The target was an archaeal Roadblock/LAMTOR2 domain-containing protein, possibly just one domain of it. The site spanned a glutamate-rich helix and nearby strands and loops. All structures and binding effects described here were computed, not measured.

Target sequence: MSSRKSTKVALEEILLELEKSDPDIEASALVRRDGLIMAAALPEGIDKTLVAAMTAAVLNIGSRALEELKRGSLKELLVRGENGLICIMRATSDSVLSTIVRSEANIGLVLVEMRKAVQKISQILT

Starting antibody Fv: VH: QVQLQESGPGLVKPSQTLSLTCTVSGGSISSSSYYWSWIRQPPGKGLEWIGVITYGGSTLYSPSLKSRVSISWDTSKNQFSLKLSSVTPADTAVYYCARLSEINESYVYDYWGQGTMVTVSS VL: QSALTQPPSVSGTPGQSVTISCAGANNRLRNINYISWYQQLPGTAPKLMIYKASTRPSGIPDRFSGSKSGNTASLTISGLQAEDEADYYCASRAGAYTYVFGTGTKLTVL

Predicted starting complex, target first:
């Protein structure tokens, strides 16, 4: 049987392994900067198109702020709410990894696991 | 048409490892459309989800069984397998293999094996 | 793993309607809009009857219907027939790919 996987399948497997590696990571998606979803591991009923659009919007505002203040390219962005966090990390020049994270999470460990995931994503996309 | 069939010993002694194989016909287990699961049912009791293997080979397990369970596959034989270590009589059940499929953005079990009874007894 | 709670048994006579409840169907990890229902006839593997709370797969009679209210999903069987005597399970995905079955309901047709 063929051992080749589509890019989408390979990316989805990376997202599943990320969520498995840290139980505080409850959902994840890989999103292009133009707002298109490339892969997702989201609970049923979450609107993938809305997640992608919101991620892109937040990314654009954060990147613009860093550019204007001469702080370089965006590497990661954290949005903390009352009931959890959204963590966004640059995966390639045109894509970001987004995670939904529990309030009680060790963010340092979450970011370590996300960095491992984006390295794997970058290898697939280049 | 896809068919699933469980095979393995019907009697296992306590503390041993329970080992079952599901043979899939009429479709490939490495197809990107489906995931593959083990589900069990103790006599007279309800269904208990054990775990799943994805078409990429990644596994996810029930938290209650995670420390004792392993699911693997052999794509050349179109089979996937269950190992459950350190069994006790509480592991006596009918064991089903099943296919997880996405229908209109919902994940459901659409094909099941016939089930195989495994008894754990000295 | 947290249970989807069903009554242990329900009964009815031919031609009646019966309803089986499934509590705990909506939480942070479970979405009631995606509850499924399975029928298990004696000695057989489960069969999908309802998915997405209220949608019937092809070949399932319209006397099987699903509904939801708050944190509870329900399966209603109208025009009850002797062959409907079976065990019924609700089920839900929890998070991305873990799956949970309800405690099960034995339906007896008198």

HC and LC mark the antibody's heavy and light chains, each numbered sequentially; residues without a chain label belong to the target. Initially, HC CDR-H2 lay along the helix from V9 to K20, while the light chain and CDR-H3 met the A41 to G45 stretch. The starting antibody served as the current lead until a design surpassed it.

## Design 1

HC Y35->D + HC T54->K + HC Y107->L was predicted to be damaging. HC T54 had hydrogen-bonded to E13, and the HC Y107 backbone to E44, while HC Y35 had no steady contact. The variant could not be placed reliably, leaving the responsible substitution unknown.

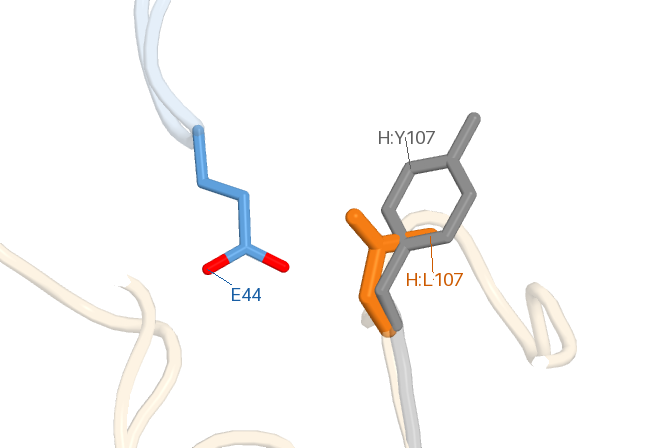
HC Y107->L near E44, overlaid on the earlier pose, with the old side chain gray, the new one orange and target residues blue. Dashes in these pictures mark polar contacts in a single prediction; the text follows the consensus of the predictions, so the two can differ.

## Design 2

With LC R93->Y + LC Y97->M, computed binding went down. LC R93 had hydrogen-bonded to the L42 backbone and rested against E44, and LC Y97 against L16. No dependable pose emerged; losing either a positive charge near E44 or a ring over L16 may have mattered.

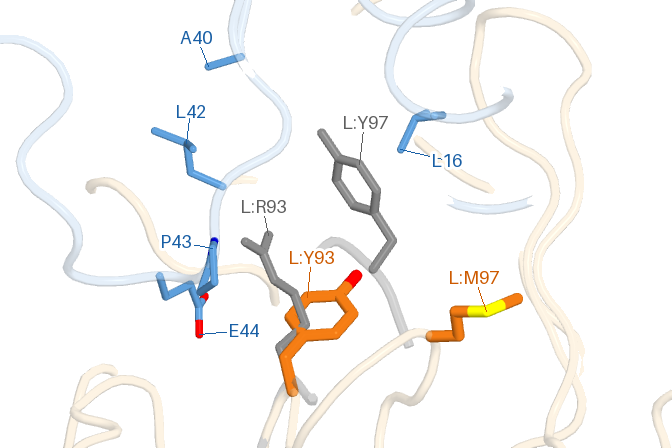
LC R93->Y + LC Y97->M overlaid on the earlier pose, with L16, L42 and E44.

## Design 3

The calculation disfavored HC Y107->R + LC Y34->T, and the pose became uncertain. Both tyrosines had met E44, with LC Y34 also covering G45. Arginine might seem a natural partner for glutamate, but it evidently did not compensate for removing both rings.

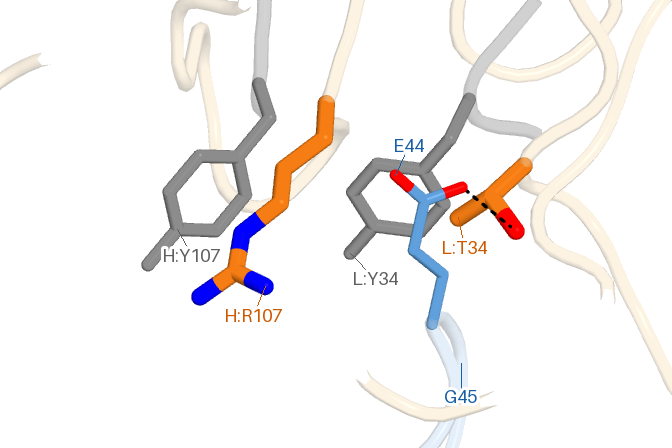
HC Y107->R + LC Y34->T beside E44 and G45.

## Design 4

HC T59->I was predicted to destabilize the complex. The threonine had hydrogen-bonded to K20 through its backbone, which isoleucine shares, yet the variant had no reliable placement. The lost hydroxyl or added bulk may have disturbed the local structure.

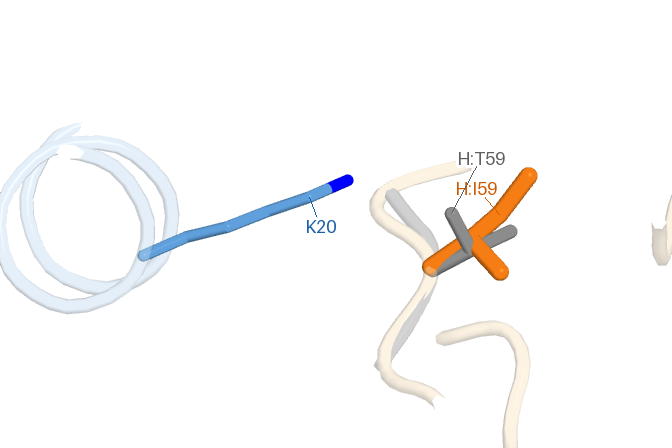
HC T59->I near K20, overlaid on the earlier pose.

## Design 5

HC T59->V + LC R28->Q was predicted to be harmful, and its binding mode was unresolved. Valine mimics threonine's shape without the hydroxyl. Glutamine removed the charge that LC R28 had placed near R102, but also the charge needed for its salt bridge with E26. Either substitution could have been responsible.

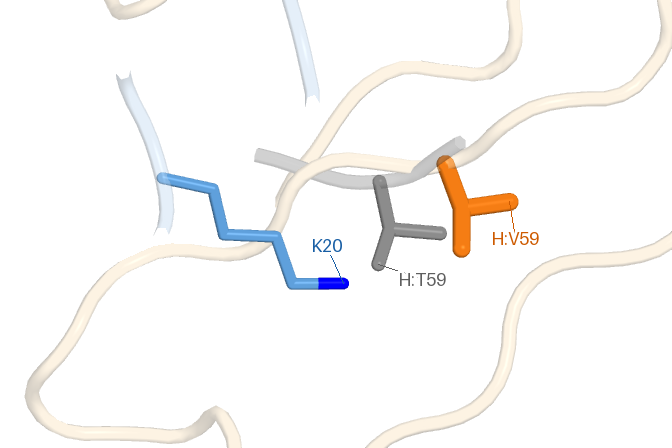
HC T59->V beside K20.

## Design 6

Computed binding went up with HC S32->E. Serine had only grazed V9, whereas the longer glutamate packed against it, suggesting that reach mattered more than charge. Elsewhere, the HC S58 backbone gained a hydrogen bond to E13, and LC R93 lost its bond to L42. This became the current lead.

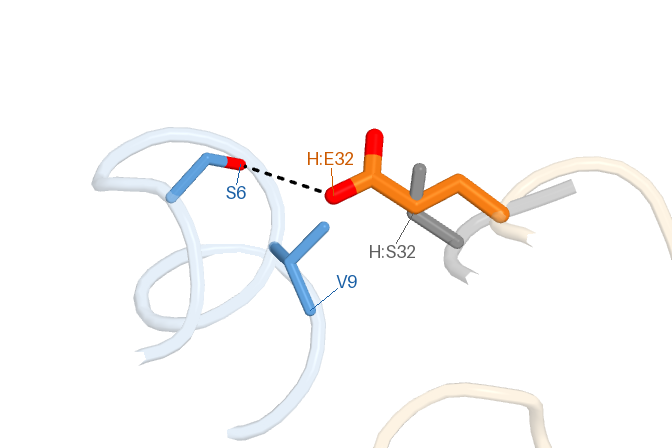
HC S32->E beside S6 and V9.

## Design 7

LC Y34->R + LC Y97->F was predicted to be severely damaging. The tyrosines had covered E44 and G45, and L16, respectively, and no trustworthy pose remained. Trading a flat ring for flexible arginine was the more drastic change, although the lost LC Y97 hydroxyl could also have contributed.

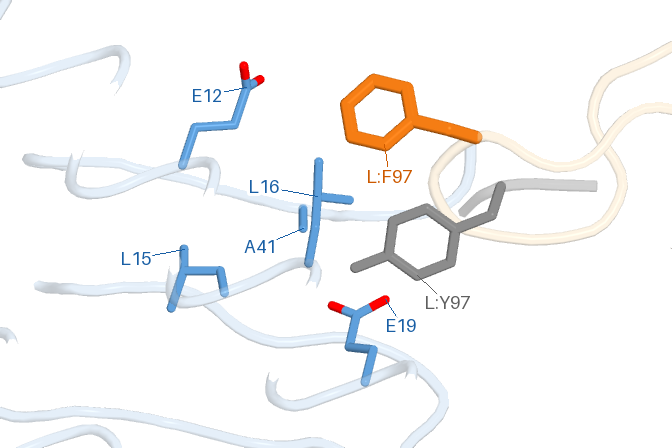
LC Y97->F among E12, L16, E19 and A41.

## Design 8

For HC T59->I + LC R93->I, computed binding fell sharply. The original residues had contacted K20 and E44, but the replacements could not be positioned with confidence. Since HC T59->I had already been disfavored alone, this said little about LC R93.

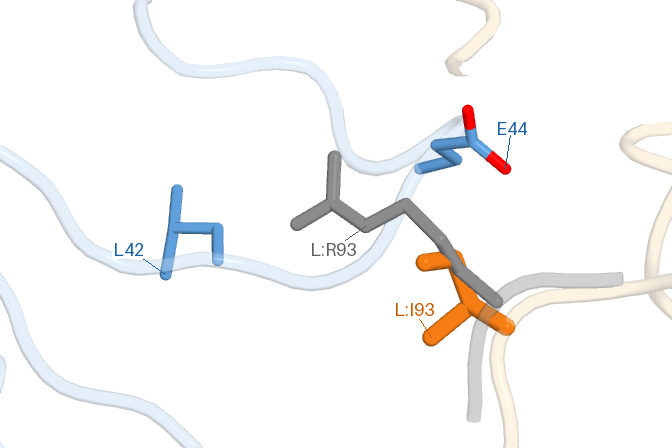
LC R93->I near L42 and E44, overlaid on the earlier pose.

## Design 9

The calculation strongly disfavored HC S58->N + LC A96->F and found no convincing pose. HC S58 had hydrogen-bonded to E13 and E17, and LC A96 had sat against A41 and L42. Both replacements were larger, so crowding at either position was plausible.

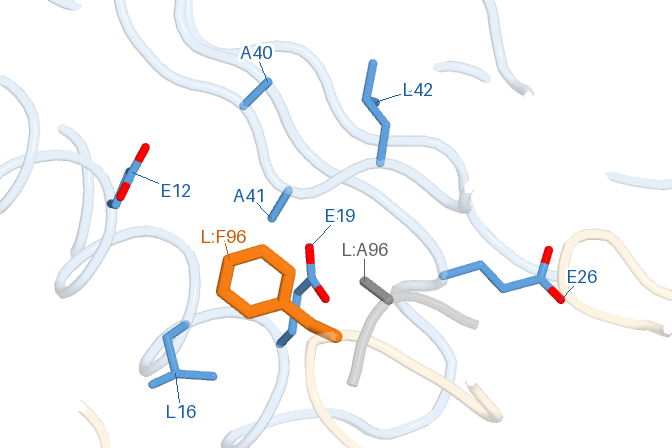
LC A96->F near E19, E26, A41 and L42.

## Design 10

LC Y34->F was predicted to be tolerated, with essentially no change. Phenylalanine lay against E44 and G45 just as tyrosine had, suggesting that the ring made the contact and the hydroxyl was dispensable. The current lead kept its tyrosine.

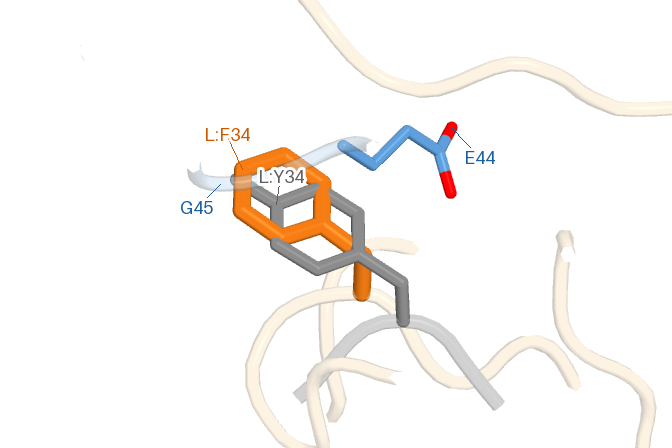
LC Y34->F against E44 and G45.

## Design 11

HC G56->Y + HC S106->A + LC Y97->R was predicted to destabilize the complex greatly. The HC G56 backbone had hydrogen-bonded to K5, HC S106 had brushed E44, and LC Y97 had covered L16. With the new pose in doubt, bulk replacing glycine and charge beside leucine were both possible explanations.

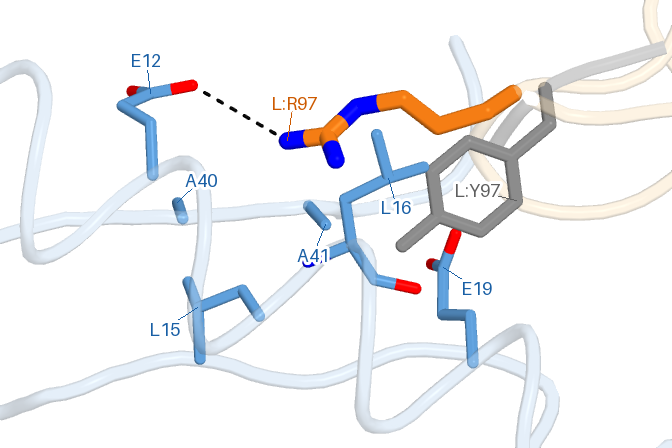
LC Y97->R near E12, L16 and E19.

## Design 12

LC Y34->F + LC A53->L + LC A96->S was predicted to be advantageous. LC F34 preserved the ring contacts, and LC position 53 had no steady contact before or after. LC S96 still packed against A41, and added hydrogen bonds to E19 and the A41 backbone. That small polar side chain was the likeliest source of the gain, though it was not tested alone. All three substitutions entered the current lead.

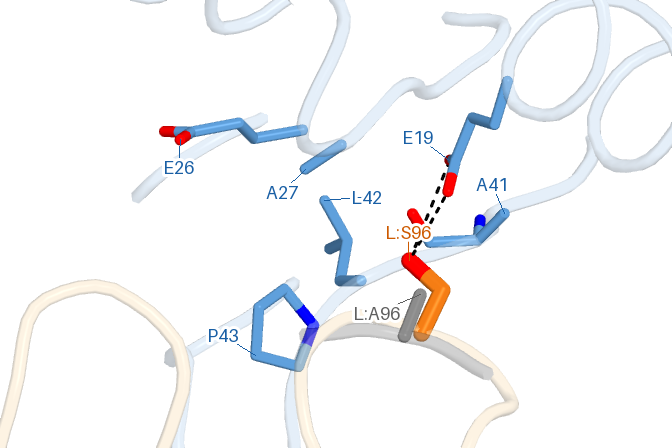
LC A96->S among E19, E26, A41 and L42.

## Design 13

With HC L100->E + LC L29->T, computed binding rose substantially. Neither leucine nor glutamate at HC position 100 touched the target steadily. LC T29 gave up the leucine's packing against E26, and LC N31 lost a hydrogen bond to the E44 backbone. These contacts did not explain the gain. Both substitutions were carried forward.

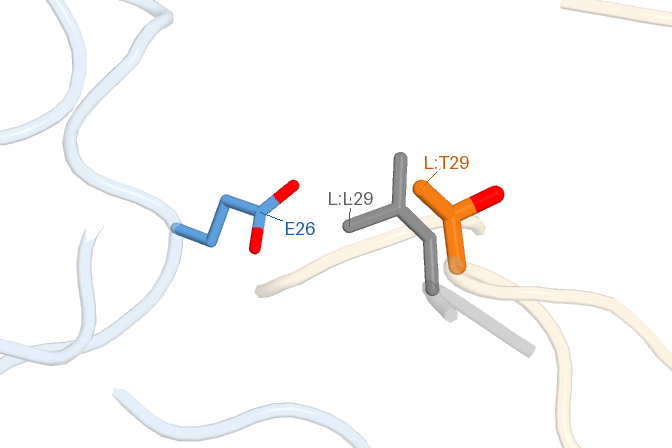
LC L29->T near E26.

## Design 14

HC Y35->T + HC Y107->D was predicted to be very harmful. HC T35 lost the tyrosine's faint contact with L16. HC D107 kept the backbone hydrogen bond to E44, but replaced ring packing with a nearby negative charge, which probably repelled the glutamate. LC S96 also lost a hydrogen bond that it had made to the E26 backbone in the current lead.

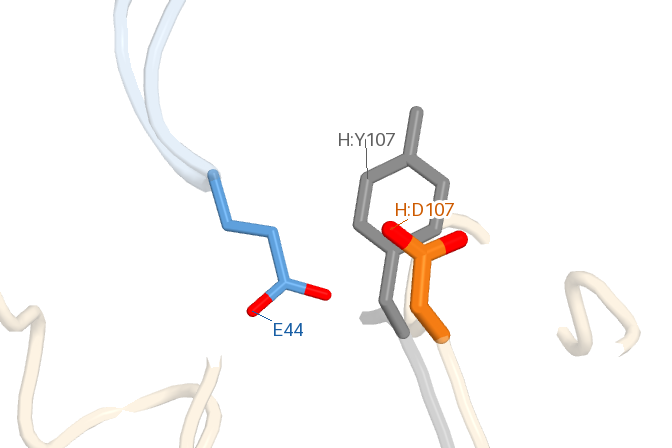
HC Y107->D beside E44.

## Design 15

Computed binding dropped steeply with HC G56->A + HC G57->I + LC F34->R, and no credible pose was found. The glycines had sat near K5 and E13, where added side chains might crowd the target or strain the loop. Arginine again displaced the ring over E44 and G45, but these effects could not be separated.

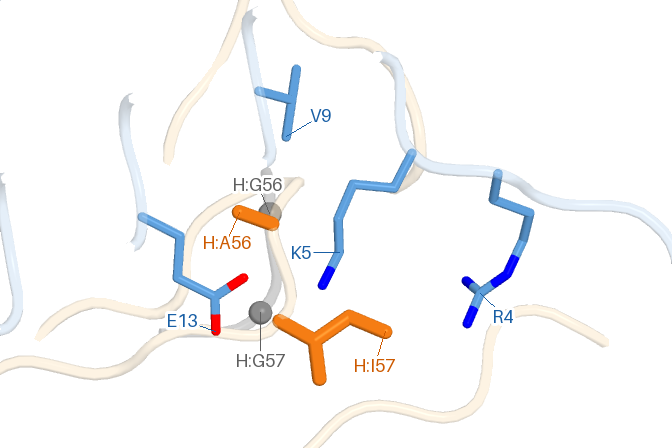
HC G56->A + HC G57->I near K5, V9 and E13.

## The final design

Design 13 was the best overall, with a confidently modelled interface and far better predicted binding than the start. It carried HC S32->E + HC L100->E + LC L29->T + LC Y34->F + LC A53->L + LC A96->S.

Final sequence: VH: QVQLQESGPGLVKPSQTLSLTCTVSGGSISSESYYWSWIRQPPGKGLEWIGVITYGGSTLYSPSLKSRVSISWDTSKNQFSLKLSSVTPADTAVYYCARESEINESYVYDYWGQGTMVTVSS VL: QSALTQPPSVSGTPGQSVTISCAGANNRTRNINFISWYQQLPGTAPKLMIYKLSTRPSGIPDRFSGSKSGNTASLTISGLQAEDEADYYCASRAGSYTYVFGTGTKLTVL

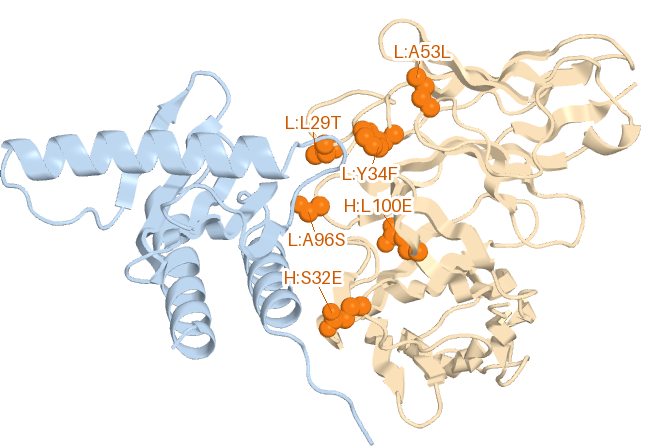
The final complex, with the target pale blue, the binder pale orange and the substituted side chains as orange spheres.

## What the target wanted

Along the helix, the predictions favored small hydroxyl-bearing residues: HC T54 and HC S58 facing E13 and E17, and HC T59, whose backbone met K20. HC Y55 bonded to E12 and, with the longer HC E32, packed against V9. HC L60 and LC Y97 covered L16, while the HC G56 backbone held K5.

Around E44 and G45, the preferred designs kept rings at HC 107 and LC 34, where tyrosine or phenylalanine served, with LC R93 alongside. They also paired LC R28 with E26 and placed serine at LC 96 to reach E19 and nearby backbone. HC E100 and LC T29 were favored together, for reasons that remained unclear.

The predictions argued most directly against isoleucine at HC 59. Less certainly, because these changes came in combinations, they discouraged negative charge beside E44, replacing the interface rings with nonaromatic residues, and adding bulk at HC 56 to 58 or LC 96.